# Nanobody variants against a Gluconobacter endonuclease

The target is an endonuclease from Gluconobacter.

Target sequence: MAARLLEERGLTILARRLRTPYGELDLLATDSEWLIAVEVKQRRSLRESASCLTVRQSRRLMEAFEYILLTKPEWNRPNTRFDLIVVDLSGQARRIQDALRQF

Starting nanobody, numbered sequentially along its chain: EVQLVESGGGLVQPGGSLRLSCAASGFDFDWYAMYWVRQAPGKGLEWVATILTFSGATYYVDSVKGRFTISRDNAKKSLYLQMNSLRAEDTAVYYCARGRNMVPINPYSVEGIAYRGQGTLVTVSS

Predicted complex (target, then binder):
């Protein structure tokens, strides 16, 4: 579901469930300009999407992303971003681009 | 708005030491890698040091390795550069800088820096 949404937008999936010493990244997606770490969350409704990530979860995900950028230079792109995809119980999904851009 | 304010520069003799400070405001400091860069008179901007956000890893240009130490205090939203064994070629305006991205693409260069302060002058002269 989430990977298909990204592919429909012209992104290539580089990795799924990518393990690092700091945790697992759900998806890593790319095009010619962007390397995007993507977290997928299930919730009862899409209106909960703004509150799906805690600060602690976000910090761990960013630490894992930092690790990947340092250890996989062949995947580097000019820009990096972190996106959140929230999927409800009916299978509807919402993508929040740049979900960890500073508050 | 992003604000970065450097201090601690001055005139020092070769072999001396200085500690630069940078006060950050207007952004969530502890989510960004931070940099020191410098510009010597009549020259371009040179990357000096980087400290990563989450791992805390540090990187230095070869000419300052072993002499300079970058550090940060997230509670005080402050970045520091301890400069020891200063040389005449270290004379420059030193800038505290933040990248566009929370996680830097390349921690070894000025590439991707989006914000810097007004700088603090360090002069190393006998």
């Amino acid at each position: 579901m989430a990977a298909r949404l990204l592919e429909e937008r012209g992104l290539t999936i580089l990795a799924r469930r990518l393990r690092t010493p700091y945790g697992e990244l759900d998806l890593l997606a790319t095009d010619s300009e962007w390397l995007i770490a993507v977290e997928v969350k299930q919730r009862r409704s899409l209106r909960e999407s703004a509150s799906c990530l805690t600060v602690r979860q976000s910090r761990r995900l960013m630490e894992a992303f930092e690790y990947i950028l340092l250890t996989k230079p062949e995947w580097n792109r000019p820009n990096t971003r972190f996106d959140l995809i929230v999927v409800d119980l009916s299978g509807q999904a919402r993508r929040i681009q740049d979900a960890l851009r500073q508050f | 708005e992003v604000q970065l304010v450097e201090s601690g520069g001055g005139l020092v003799q070769p072999g001396g030491s200085l500690r630069l400070s940078c006060a950050a405001s207007g952004f969530d400091f502890d989510w960004y890698a931070m940099y020191w860069v410098r510009q010597a008179p009549g020259k371009g901007l040179e990357w000096v040091a980087t400290i990563l956000t989450f791992s805390g890893a540090t990187y230095y240009v070869d000419s300052v390795k072993g002499r300079f130490t970058i550090s940060r205090d997230n509670a005080k939203k402050s970045l520091y550069l301890q400069m020891n064994s200063l040389r005449a070629e270290d004379t420059a305006v030193y800038y505290c800088a933040r990248g566009r991205n929370m996680v830097p693409i390349n921690p070894y260069s000025v590439e991707g820096i989006a914000y810097r302060g007004q700088g603090t002058l360090v002069t190393v002269s006998s």

All structures and effects on binding here are computed predictions, not measurements.

1. Asn101, in the binder's CDR3 loop, only grazes target Asn79 and Thr80. Which better describes the Asn101Gln variant: a stronger binder than the starting design, or a weaker one? A weaker one, by prediction. No reliable binding position emerges, so the reason is uncertain, but the longer side chain may fit poorly against this target strand.

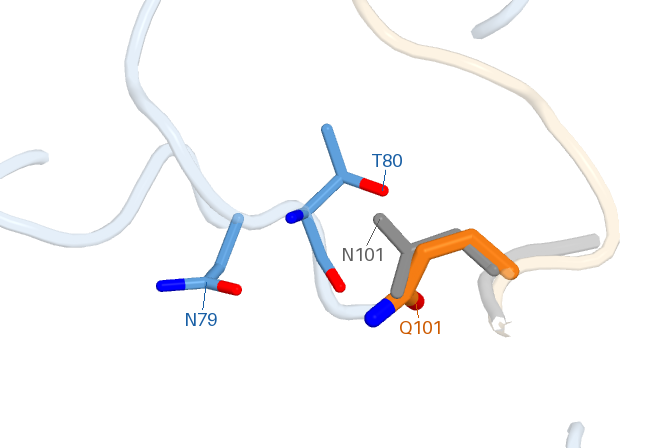
Asn101Gln, with the old side chain in gray, the new one in orange, and target Asn79 and Thr80 in blue. Each close-up shows one of several predicted models, with close polar atoms joined by dashes; the text follows the consensus of the predictions, so the two can differ.

2. Binder Tyr32 in CDR1 has no consistent contact, and Thr53 in CDR2 just brushes target Glu66. If the starting design acquires Tyr32Val/Thr53Glu, which way does predicted binding move? Downward, most likely. The variant cannot be placed on the target with confidence. Repulsion between the new glutamate and target Glu66 is plausible, but either mutation could be responsible.

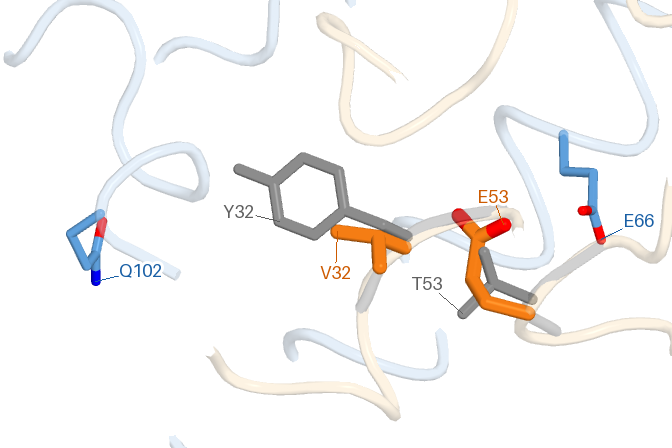
Tyr32Val/Thr53Glu, shown with target Glu66 and Gln102.

3. Trp31 in CDR1 rests against Ser58 and Arg59 on a target helix. Is Trp31Gln worth making? Probably not; binding is predicted to fall. The complex has no convincing arrangement from which to read new contacts. Flexible, polar glutamine is presumably a poor substitute for a broad ring lying against the helix.

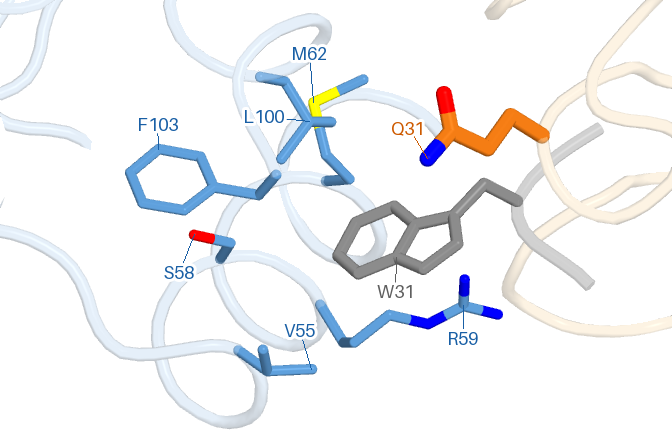
Trp31Gln, shown with target Ser58, Arg59, Met62 and Phe103.

4. Binder Thr53 makes only glancing contact with target Glu66. Could Thr53Ala give the binder a tighter hold? Yes, a tighter hold is predicted. Ala53 forms backbone hydrogen bonds to target Arg59 and Glu66. Binder Tyr59 replaces Leu52 against target Leu70, and binder Val103 gains contact with target Phe65. The smaller side chain may let CDR2 settle closer to the helix. Thr53Ala is carried forward.

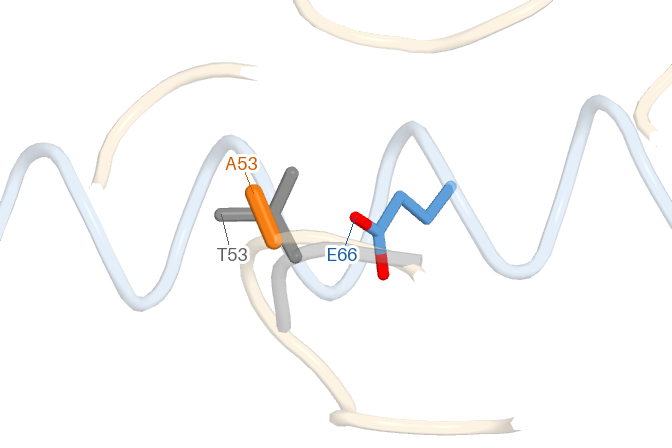
Thr53Ala, shown with target Glu66.

5. In the best design so far, Asp28 in CDR1 lies against the target's last residue, Phe103. Should you expect Asp28Leu to boost binding? No, expect about the same. Leu28 touches the same residue. Binder Asn101 and Ile105 gain packing against target Asn79 and Arg77, respectively, while binder Tyr59 leaves target Leu70. A hydrophobic side chain seems to offer no net advantage here, and Asp28 stays.

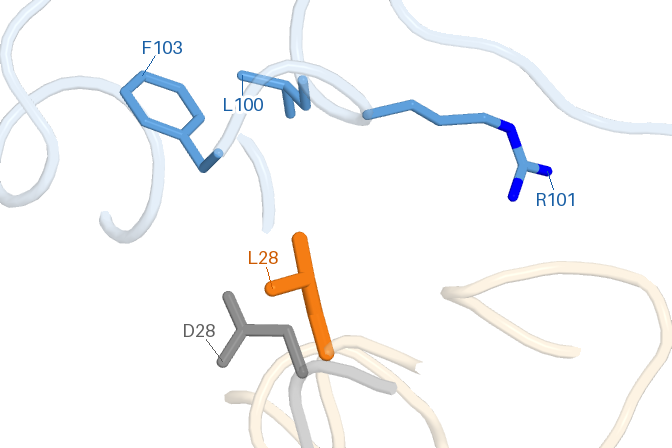
Asp28Leu, shown with target Leu100, Arg101 and Phe103.

6. Ser55 in CDR2 hydrogen-bonds to target Glu66 through both backbone and side chain. Is the Ser55Asn variant going to bind worse? Yes, worse, according to the prediction. Asn55 keeps the backbone bond and touches target Glu63, but the side-chain bond disappears, as do contacts elsewhere with target Phe65, Leu70 and Phe103. Serine's short hydroxyl probably suits the carboxylate better than a longer amide does.

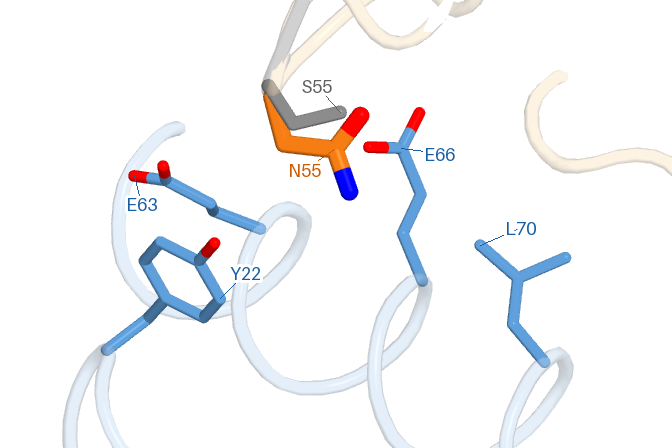
Ser55Asn, shown with target Tyr22, Glu63, Glu66 and Leu70.

7. Binder Ala53 makes backbone hydrogen bonds to target Arg59 and Glu66. Is the Ala53His variant a stronger binder than the best design so far, or a weaker one? It is predicted to be far weaker. No dependable docked arrangement results. Given that alanine outperforms threonine, the likely problem is too little room for a ring.

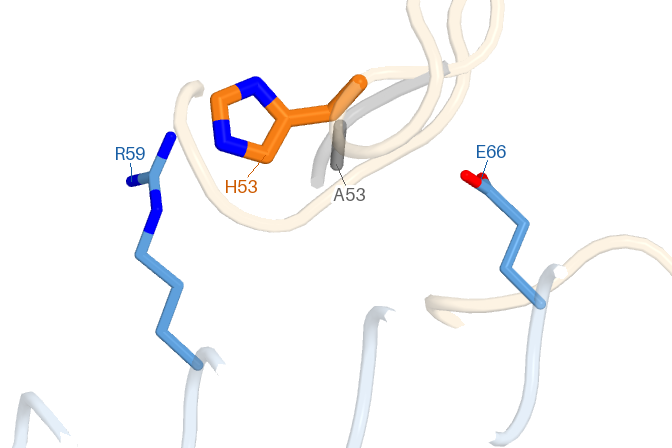
Ala53His, shown with target Arg59 and Glu66.

8. Val103 in CDR3 sits against target Phe65, Glu66 and Leu69. If the best design so far acquires Val103Leu, where does predicted binding go? Probably nowhere; it stays about level. Leu103 keeps those contacts, reaches target Met62 and makes a backbone hydrogen bond to target Thr80, while binder Leu52 regains target Leu70. The added contacts do not explain the flat result, and this variant is not adopted.

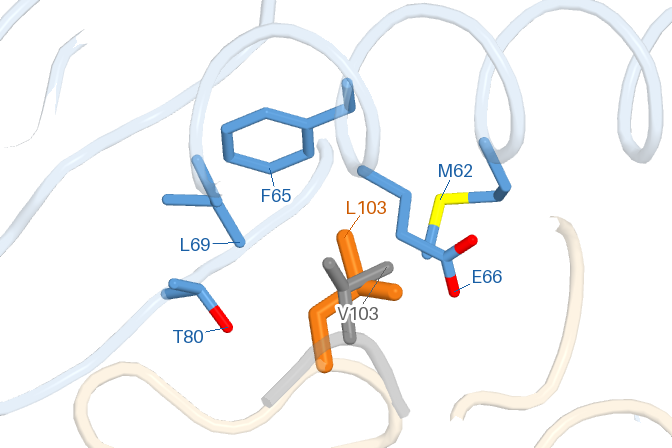
Val103Leu, shown with target Met62, Phe65, Glu66, Leu69 and Thr80.

9. Binder Val103 touches target Phe65, Glu66 and Leu69, while Ile105, also in CDR3, touches target Pro78 and makes a backbone hydrogen bond to target Asn76. Is Val103Leu/Ile105Thr worth making? Probably, yes. A gain in binding is predicted. Leu103 repeats its contacts from the previous variant. Thr105 keeps the backbone bond, trades target Pro78 for packing against Asn76 and Arg77, and hydrogen-bonds to the Arg77 backbone. Among other shifts, binder Trp31 reaches target Met62, and binder Ala53 loses its bond to target Arg59. Since Val103Leu alone is neutral, threonine's hydroxyl probably makes the difference, at least alongside leucine. Both mutations are carried forward.

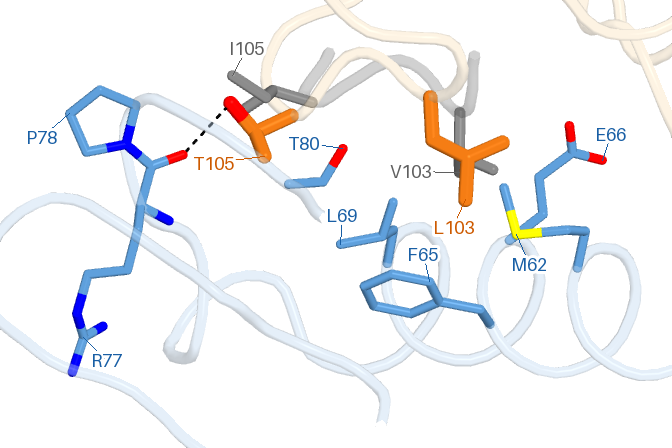
Val103Leu/Ile105Thr, shown with target Met62, Phe65, Leu69, Arg77 and Pro78.

10. Phe54 in CDR2 spreads across target Arg59, Met62, Glu63 and Glu66, with a backbone hydrogen bond to the last. Could Phe54Ile tighten the binder's hold? No, the modelled hold is much looser. Ile54 loses target Glu66 entirely. Binder Asp30 also loses its salt bridge and backbone bond to target Arg59, and binder Leu52 leaves target Leu70. A smaller, branched side chain apparently cannot replace the flat ring in seating both loops.

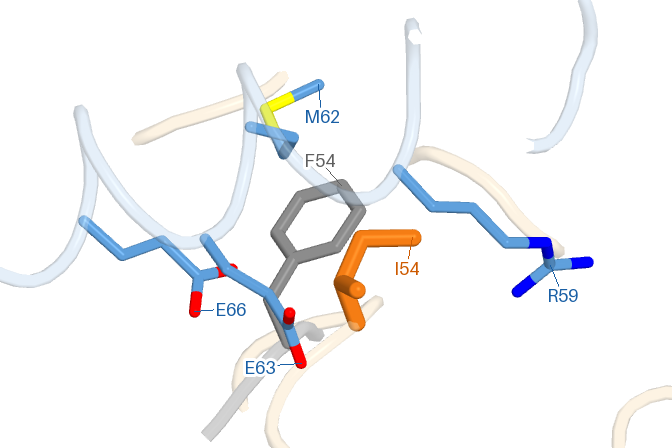
Phe54Ile, shown with target Arg59, Met62, Glu63 and Glu66.

11. Binder Thr105 touches and hydrogen-bonds to the target loop at Asn76 and Arg77. Should you expect Thr105Tyr to boost binding? No, expect a decline. Tyr105 lies against target Arg77 and Pro78 without either hydrogen bond, and binder Asn101 loses its packing against target Asn79. Tyrosine's hydroxyl probably sits too far from the backbone to do threonine's job.

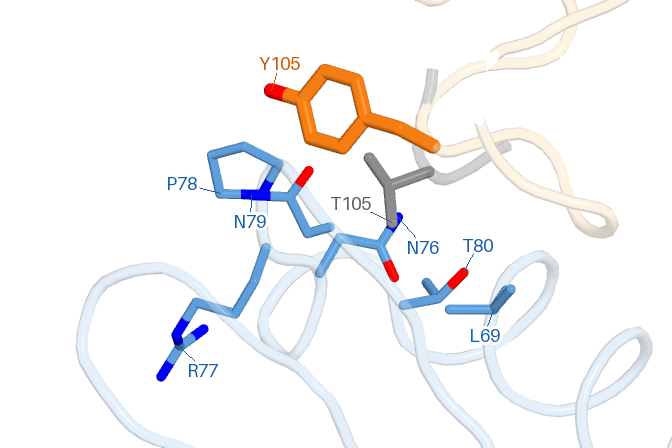
Thr105Tyr, shown with target Asn76, Arg77, Pro78 and Asn79.

12. Arg100 in CDR3 hydrogen-bonds to target Pro78, Asn79 and Arg101, while binder Thr105 holds target Asn76 and Arg77. Is the Arg100Met/Thr105Ile variant going to bind worse? Yes, far worse in the prediction. Met100 finds no lasting contact, Ile105 touches only target Pro78, and binder Asn101 no longer packs against target Asn79. Two nonpolar replacements likely dismantle the hydrogen bonding along this loop, and both may contribute to the loss.

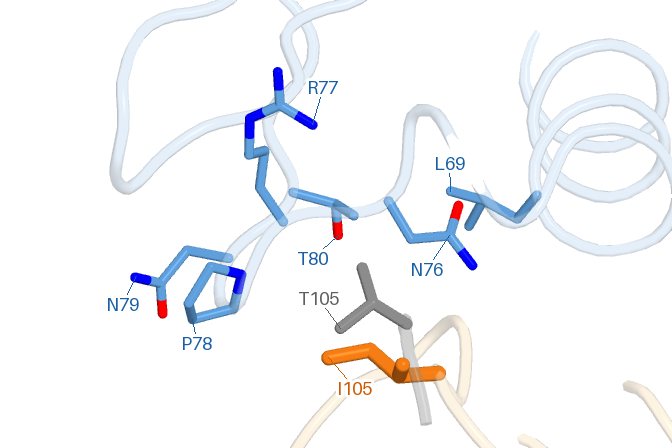
The Thr105Ile mutation, shown with target Asn76, Arg77, Pro78 and Asn79.

13. Binder Phe54 covers the target helix between Arg59 and Glu66, and binder Asn101 touches and hydrogen-bonds to target Asn79. Which better describes Phe54Tyr/Asn101Gln: stronger than the best design so far, or weaker? Weaker, as computed. Tyr54 keeps phenylalanine's contacts and Gln101 adds bonds to target Thr80, but binder Arg100 loses its bond to the backbone of target Pro78. Glutamine may disturb its neighbor, which would fit the first variant, though a cost from tyrosine cannot be excluded.

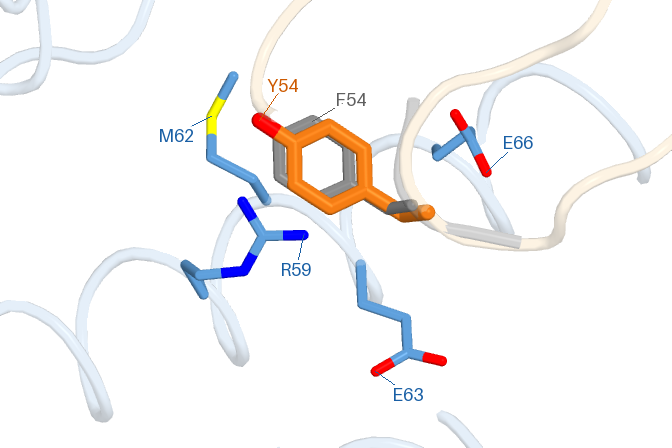
The Phe54Tyr mutation, shown with target Arg59, Met62, Glu63 and Glu66.

14. Binder Trp31 now covers target Ser58, Arg59 and Met62. If the best design so far acquires Trp31Ile, which way is binding expected to move? Downward, most likely. Ile31 makes no stable contact, and the salt bridge from binder Asp30 to target Arg59 disappears, while target Leu70 and Pro78 change partners. As with glutamine, the replacement probably lacks the reach and surface of tryptophan.

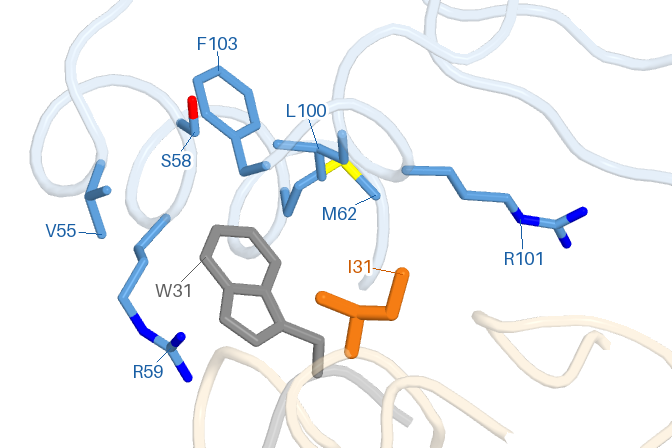
Trp31Ile, shown with target Ser58, Arg59, Met62 and Phe103.

15. Binder Asn101 lies against target Asn79 and hydrogen-bonds to it. Is Asn101Thr worthwhile? Probably not; predicted binding falls. Thr101 bonds to target Thr80 instead. Binder Arg100 loses its bond to target Pro78, and binder Asp30 loses its salt bridge. With both glutamine and threonine faring worse, asparagine's length and shape seem to suit this strand.

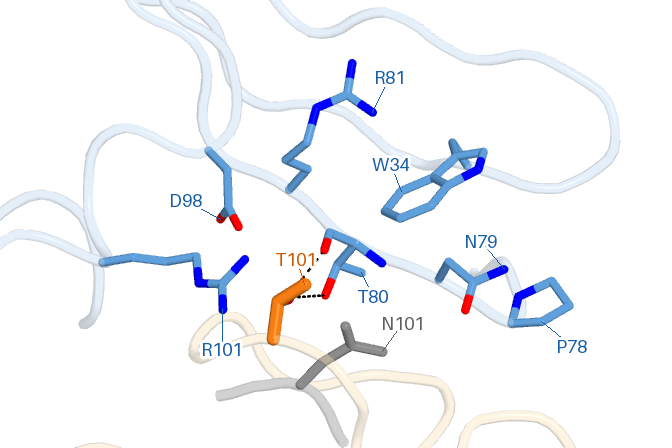
Asn101Thr, shown with target Trp34, Pro78, Asn79 and Thr80.

16. Binder Phe54 lies across the target helix, and both it and Ser55 hydrogen-bond to target Glu66. Could Phe54Leu/Ser55Arg give a tighter hold? No, a far looser one is predicted. The binder's placement is too uncertain to assign contacts. Losing both the ring and the small hydroxyl may outweigh any attraction between arginine and the target's glutamates, but the two effects cannot be separated.

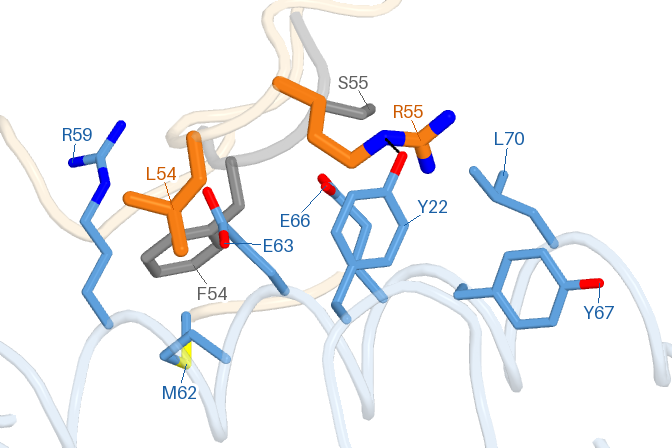
Phe54Leu/Ser55Arg, shown with target Arg59, Met62, Glu63, Glu66 and Leu70.

17. Binder Asp28 rests against target Phe103. Should you expect Asp28Ser to boost binding? Yes, a boost is predicted. Ser28 hydrogen-bonds to that residue's backbone, with no other contacts changing. A small, neutral hydrogen-bond donor probably suits the end of the target chain better than aspartate or leucine does. Asp28Ser is carried forward.

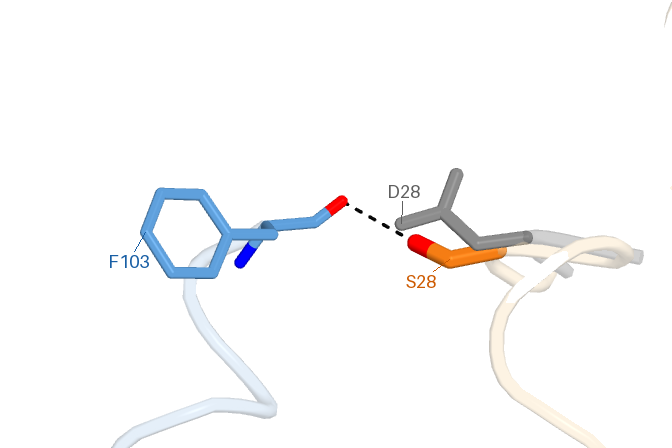
Asp28Ser, shown with target Phe103.

18. Binder Ser28 bonds to the backbone of target Phe103, while binder Ala53 now only skims target Arg59 and Glu66. Is the Ser28Asn/Ala53Gly variant going to bind worse? Yes, much worse, by prediction. Asn28 and Gly53 scarcely reach target Phe103 and Glu66, respectively. Binder Asp30 loses its backbone bond to target Arg59, binder Met102 leaves target Leu100, and binder Asn101 shifts its bond from target Thr80 to Asn79. The missing hydroxyl and a floppier CDR2 could both matter.

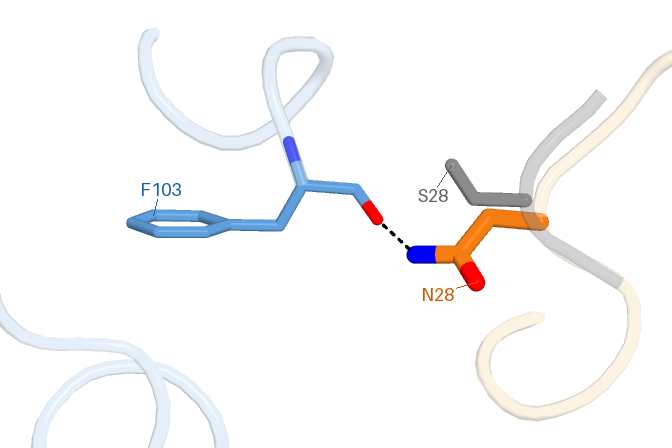
The Ser28Asn mutation, shown with target Phe103.

The best design overall is variant 17, carrying Asp28Ser/Thr53Ala/Val103Leu/Ile105Thr. It is predicted to bind far better than the start, with moderate confidence in the modelled interface.

Final sequence: EVQLVESGGGLVQPGGSLRLSCAASGFSFDWYAMYWVRQAPGKGLEWVATILAFSGATYYVDSVKGRFTISRDNAKKSLYLQMNSLRAEDTAVYYCARGRNMLPTNPYSVEGIAYRGQGTLVTVSS

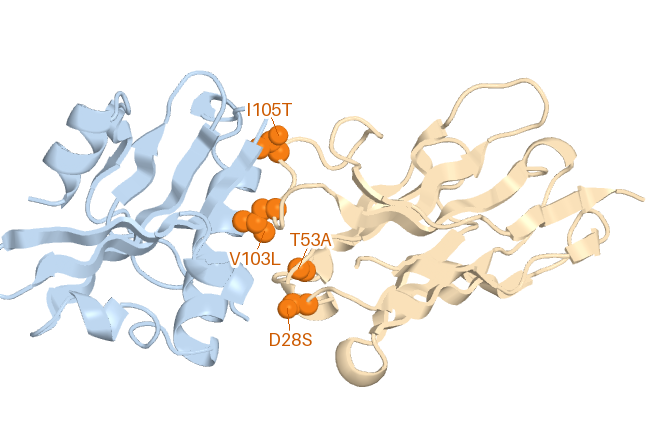
The final complex, with the target pale blue, the binder pale orange and side chains that differ from the start as orange spheres.

Along the target helix from Ser58 to Leu70, the predictions favor aromatic rings at binder positions 31 and 54, a small alanine at 53, and serine at 55 to bond with target Glu66. Binder Asp30 pairs with target Arg59, while binder Leu52, Met102 and Leu103 supply hydrophobic packing, although valine does about as well at 103 where compared.

Along target Asn76 to Thr80, they favor polar side chains of suitable length: binder Arg100, Asn101 and Thr105. A small hydroxyl at binder position 28 suits the backbone of target Phe103. The changes they disfavor in the binder are replacing either ring with a smaller nonaromatic side chain, adding bulk at 53, 55 or 105, and exchanging Asn101 for glutamine or threonine.